The target is a bacterial HEPN domain-containing protein.

Target sequence: MDKNKIALSSLALDLKRVALGYFRGSNSMAERFFEEALRRKKEIDSRKVKPYIRNLLSNFEKIMFDHDQKKQAEDALMYSTLFQNASLAKK

Starting antibody Fv, numbered sequentially along each chain: VH: QVQLVQSGAEVKKPGASVKVSCKAFGYGFEVATIHWVRQAPGQGLEWVGWILLLTGSTRYAQKFQGRVTMTRDTSISTAYMELSRLRSDDTAVYYCARAPTVLDPRILAYWGQGTMVTVSS VL: DIQMTQSPSSVSASVGDRVTIACQASQSISSYLNWYQQRPGKAPQLLIYKASTLHSGVPSRFSGSGSGTDFTLTINSLQPEDFATYYCQQTYSGSTTFGGGTKLEIK

Structures and outcomes alike are computed predictions, not assay measurements.

Trial 1 makes two CDR-H2 swaps, VH L52I and VH L54D. The starting design has no reliable placement on the target, so neither leucine has known partners. The predicted hold on the target is looser. The variant is also unplaced, leaving the cause open, and the start remains the working design.

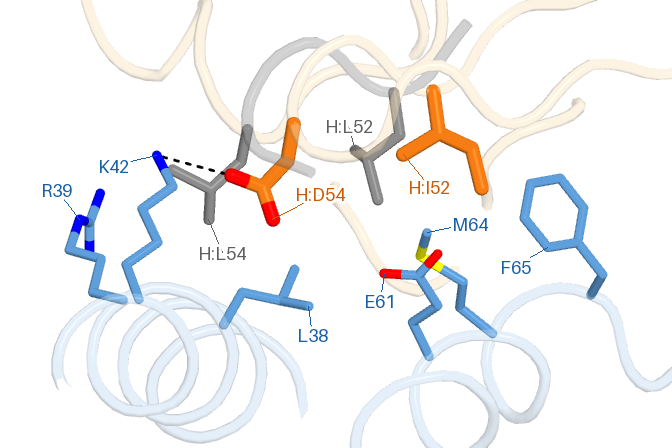
VH L52I and VH L54D near target L38, K42, E61 and M64, with old side chains gray, new ones orange and target residues blue. The close-ups each come from a single predicted structure, whose polar contacts are dashed; some don't hold up in repeat predictions, and the text doesn't count them.

Trial 2 puts aromatic rings in the same unplaced loop with VH L54F and VH S57Y. The pair impairs predicted binding. No dependable contacts emerge to explain why, and both swaps are dropped.

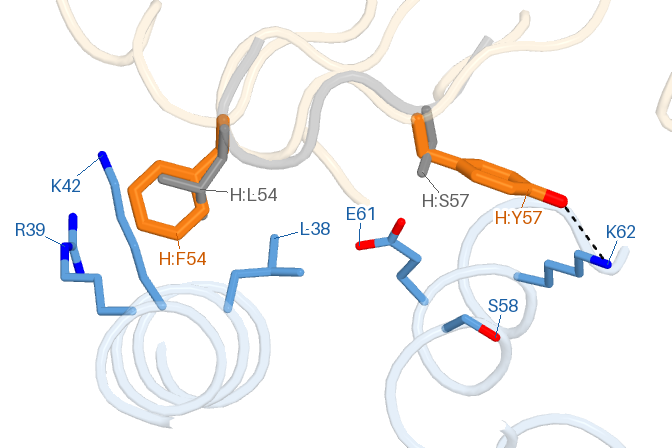
VH L54F and VH S57Y near target L38, K42, S58 and E61.

Trial 3 combines VH L52K with VH T101Y in CDR-H3, again at positions without known partners. Introducing them lowers predicted affinity. With the complex still uncertain, neither the added charge nor the added ring can be singled out.

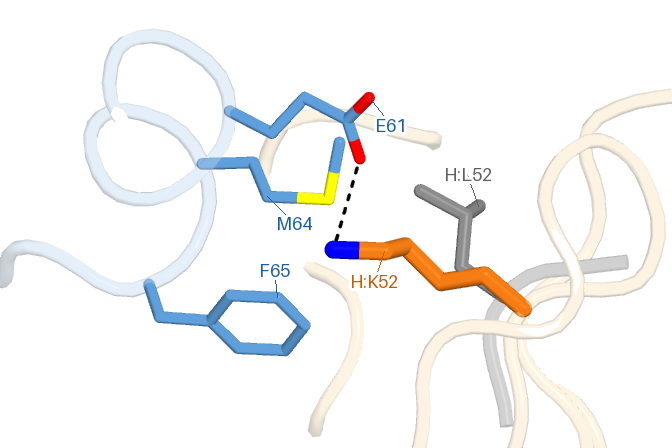
VH L52K near target E61, M64 and F65.

Trial 4 pairs VH L103I in CDR-H3 with VL K50L in CDR-L2, where the original contacts are likewise unknown. These swaps decrease predicted affinity. One moves a side-chain branch and the other removes a charge, but no reliable structure shows which matters.

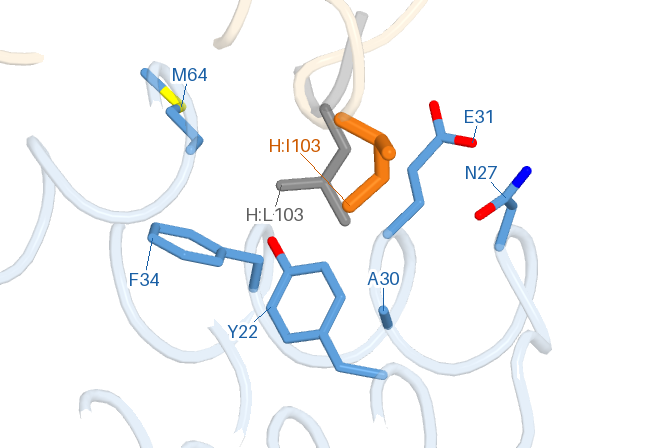
VH L103I near target Y22, A30, E31 and F34.

Trial 5 makes VH L52K alone, replacing a leucine of unknown contacts. The modelled hold is looser. Lysine is thus unfavorable even without VH T101Y, though the placement is too uncertain to say why.

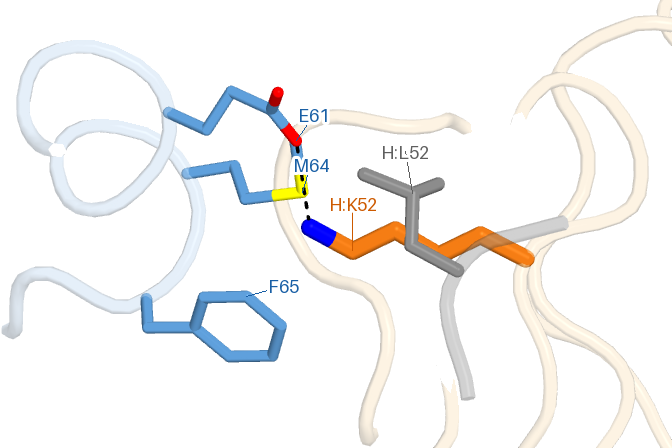
VH L52K near target E61, M64 and F65.

Trial 6 enlarges another unplaced CDR-H2 leucine with VH L54W. The swap impairs predicted binding. Contacts remain unresolved, and the start is still the working design.

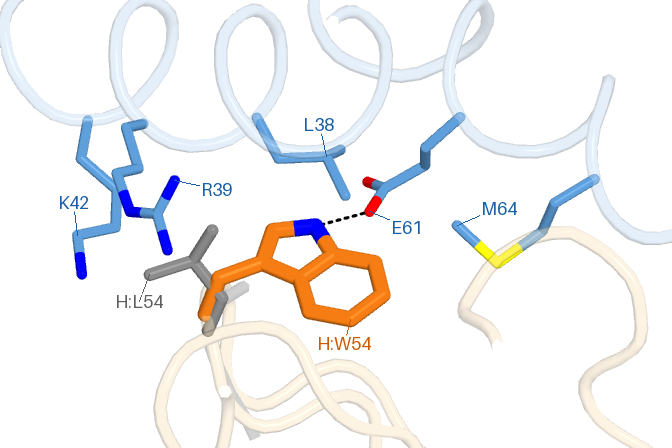
VH L54W near target L38, R39, K42 and E61.

Trial 7 makes VH P100L, replacing a CDR-H3 proline with no assignable partners. Introducing leucine raises predicted affinity, and the swap enters the working design. The binder now has a defined placement, yet VH L100 makes no lasting target contact. Removing proline's backbone constraint may let the loop present its other residues better.

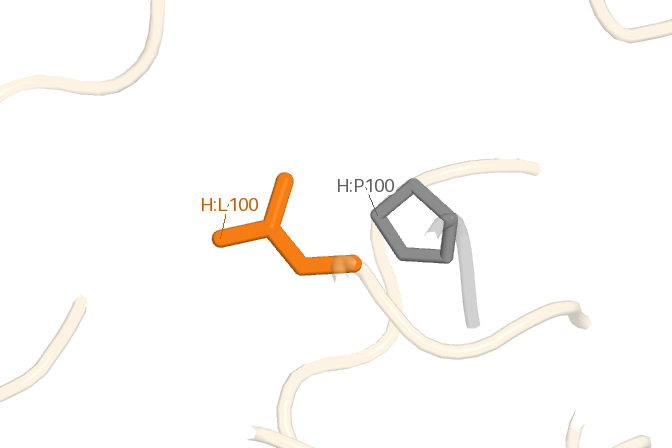
VH P100L, with no target residue close enough to be drawn.

Trial 8 combines VH E30D in CDR-H1 with VL Y32N in CDR-L1. The glutamate forms a salt bridge with target R39, while the tyrosine rests against target H67 and hydrogen-bonds to its backbone. The swaps increase predicted affinity, and both are kept. VH D30 preserves the salt bridge, whereas VL N32 only grazes target H67. The shorter acid may hold its partner with less loss of flexibility, but neither swap is tested alone.

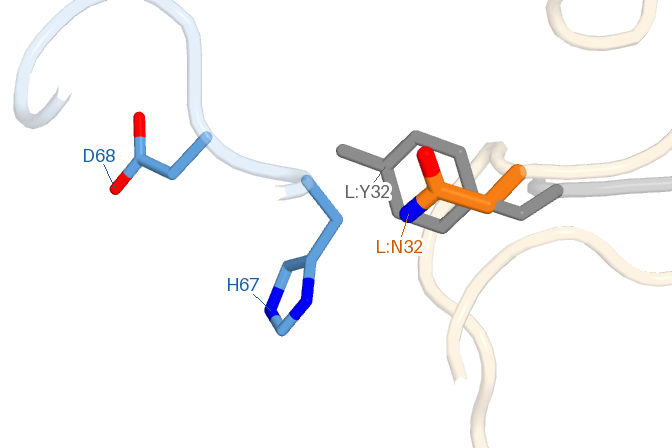
VL Y32N near target H67 and D68.

Trial 9 makes VH Y27S in CDR-H1 and VH T101I. The tyrosine has no persistent target contact, and the threonine lies against target E31. The predicted hold is about as tight as before, so neither swap is kept. VH S27 stays out of contact and VH I101 only brushes target E31. The backbones of VH V102 and VH L103 gain hydrogen bonds to that glutamate, while VH L103 loses packing against target E31 and M64. Such gains and losses may cancel.

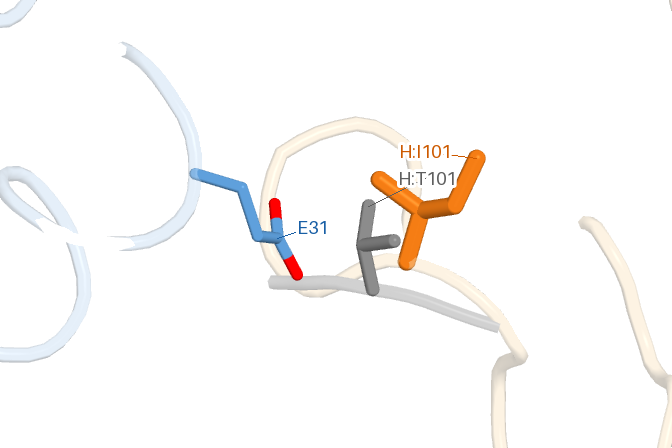
VH T101I near target E31.

Trial 10 makes VH G28T at a CDR-H1 glycine that lightly touches target R39. The swap leaves predicted binding about the same and is set aside. The threonine finds no stable partner, suggesting that this position contributes little.

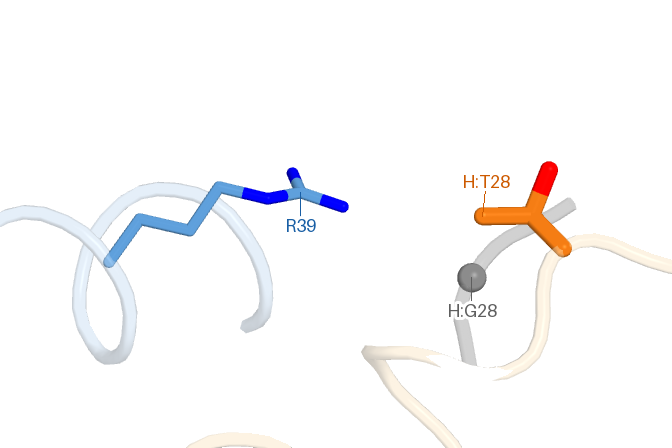
VH G28T near target R39.

Trial 11 makes VH D104M in CDR-H3, where the aspartate sits close to the similarly charged target E31. Introducing methionine raises predicted affinity, and it joins the working design. It only skims target N27, E31 and Q69, while VL K50 gains a hydrogen bond to target Q69. Relief of charge repulsion probably matters more than methionine's own packing.

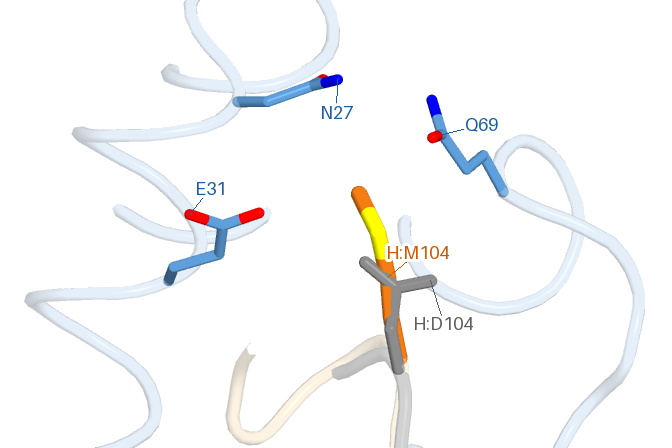
VH D104M near target N27, E31 and Q69.

Trial 12 replaces that lightly engaged methionine through VH M104E. The swap decreases predicted affinity, so methionine stays. The glutamate makes no sustained contact, and two hydrogen bonds disappear: VL K50 to target Q69, and the VH L103 backbone to target Q72. With both acids faring worse than methionine, negative charge near target E31 is the likely problem.

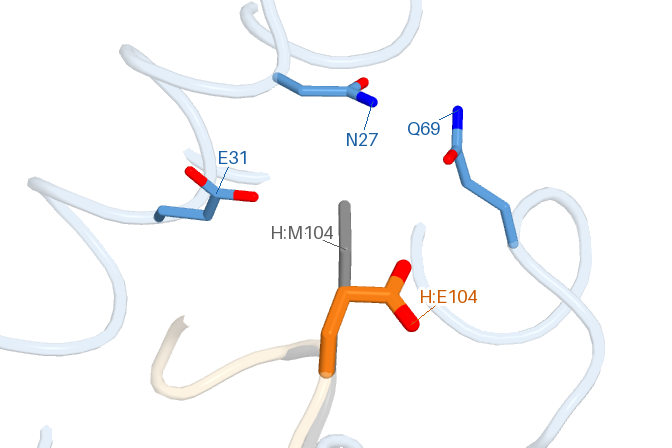
VH M104E near target N27, E31 and Q69.

Trial 13 pairs VH L54Y with VH T101F. The leucine lies against target L38 and K42, and the threonine both touches and hydrogen-bonds to target E31. The predicted hold is looser, and the pair is dropped. The rings keep the same packing partners, but phenylalanine cannot make threonine's hydrogen bond, and VL K50 loses its bond to target Q69. New backbone bonds from VH V102 and VH L103 to target E31 apparently do not compensate.

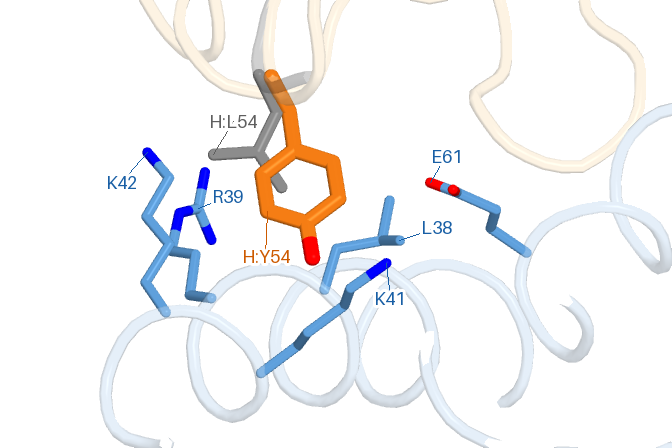
VH L54Y near target L38, R39, K41 and K42.

Trial 14 makes VH T55R in CDR-H2 and VH L103S. The threonine just reaches target E61. The leucine nestles among target Y22, A30, E31, F34 and M64, with its backbone hydrogen-bonded to target Q72. The pair severely impairs predicted binding and is discarded. The binder no longer has a reliable placement. Small, polar serine plausibly removes a hydrophobic anchor, although the bulky arginine may also contribute.

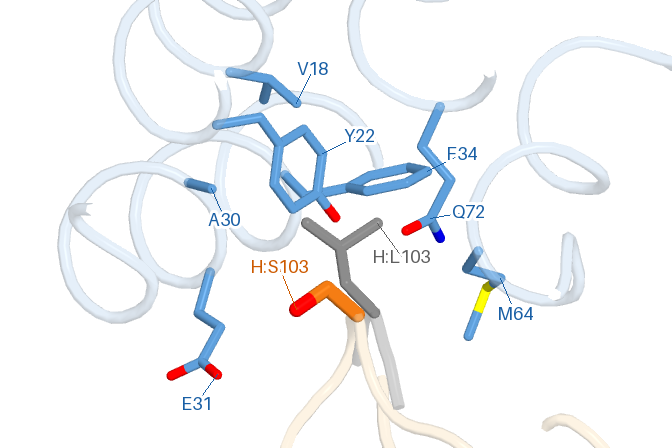
VH L103S near target Y22, A30, E31, F34, M64 and Q72.

Trial 15 makes VH F29S and VH T33I in CDR-H1. The phenylalanine has no lasting target contact, and the threonine grazes target M64. The swaps increase predicted affinity, and both are carried forward. Their own contacts hardly change, but VH V102 gains packing against target L38 in place of E31, and VH L103 against target Q72 in place of M64. VH L52 also loses its packing against target M64. The benefit may come from neighboring loops settling differently, and cannot be assigned to either swap.

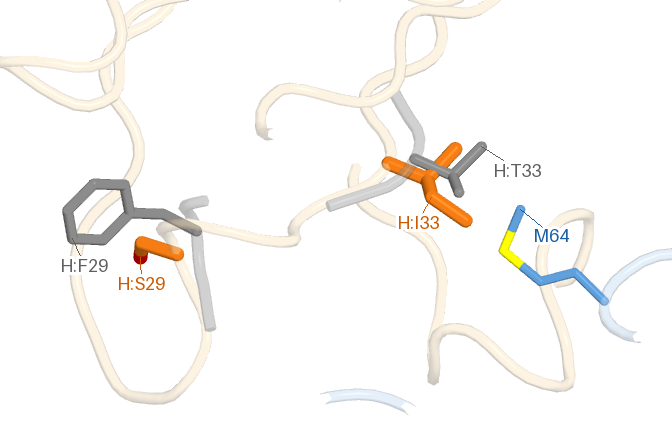
VH F29S and VH T33I, shown with target M64.

Trial 16 makes VH V102L at a CDR-H3 valine that rests on target F34, E35 and L38. Introducing leucine keeps predicted affinity about the same, so valine stays. The leucine retains those partners, reaches target M64 and adds a backbone hydrogen bond to target E31. The cost of fitting a larger side chain may offset these gains.

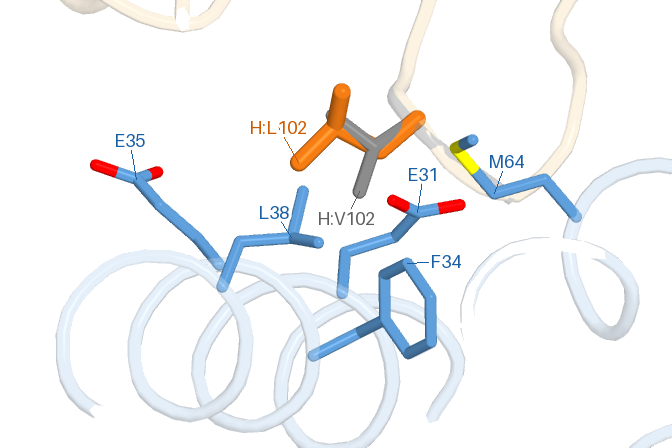
VH V102L near target E31, F34, E35, L38 and M64.

Trial 17 makes VH V102F at the same valine, still against target F34, E35 and L38. The swap greatly decreases predicted affinity and is dropped. Phenylalanine makes the same contacts as leucine did, so these do not explain the loss. The rigid ring may be too large to fit without strain.

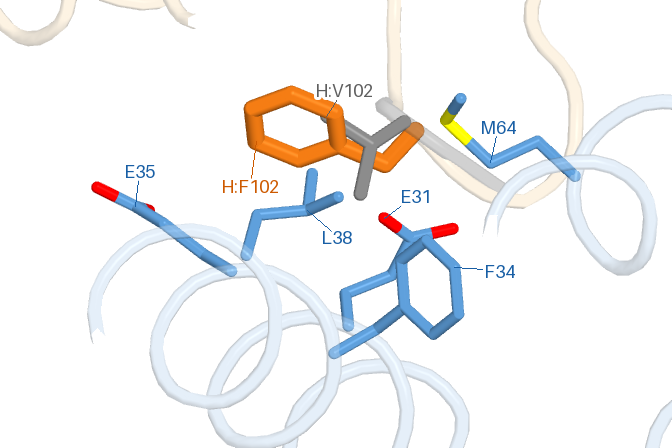
VH V102F near target E31, F34, E35, L38 and M64.

The best design is the one from trial 15, carrying VH F29S, E30D, T33I, P100L and D104M together with VL Y32N. It is predicted to bind far better than the start, with a confidently modelled interface.

Final sequence: VH: QVQLVQSGAEVKKPGASVKVSCKAFGYGSDVAIIHWVRQAPGQGLEWVGWILLLTGSTRYAQKFQGRVTMTRDTSISTAYMELSRLRSDDTAVYYCARALTVLMPRILAYWGQGTMVTVSS VL: DIQMTQSPSSVSASVGDRVTIACQASQSISSNLNWYQQRPGKAPQLLIYKASTLHSGVPSRFSGSGSGTDFTLTINSLQPEDFATYYCQQTYSGSTTFGGGTKLEIK

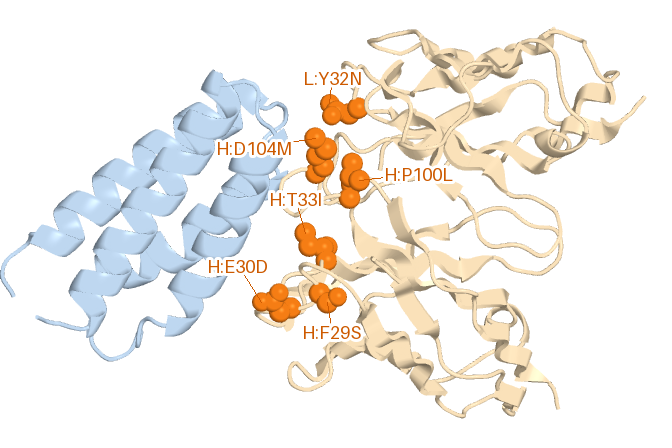
The whole final complex, with the target pale blue, the binder pale orange and side chains that differ from the start as orange spheres.

On this mostly helical site, the predictions favor a hydrophobic CDR-H3 at the center of the interface. VH L103 sits against target Y22, A30, E31, F34 and Q72, with a backbone hydrogen bond to the glutamine. VH position 102 suits a modest aliphatic side chain, valine or leucine, against target F34, E35 and L38. The small VH T101 meets target E31, while VH position 104 does better with neutral methionine than with an acid. Behind these contacts, leucine is preferred to proline at VH position 100.

Around that center, the favored design keeps an acid at VH position 30 to pair with target R39. VH Y27 hydrogen-bonds to target E35, and VH V31 lies against target E35 and R39. VH L54 covers target L38 and K42, and VH T55 meets target E61. VH W50, P105 and R106 gather around target F65, and VL Y92 rests on target H67.

The predictions disfavor negative charge at VH position 104, phenylalanine at VH 102, lysine at VH 52 and tryptophan at VH 54. Every other replacement of VH L54 or VH L103 also fares worse, though only alongside a second swap, so keeping both leucines is the cautious reading.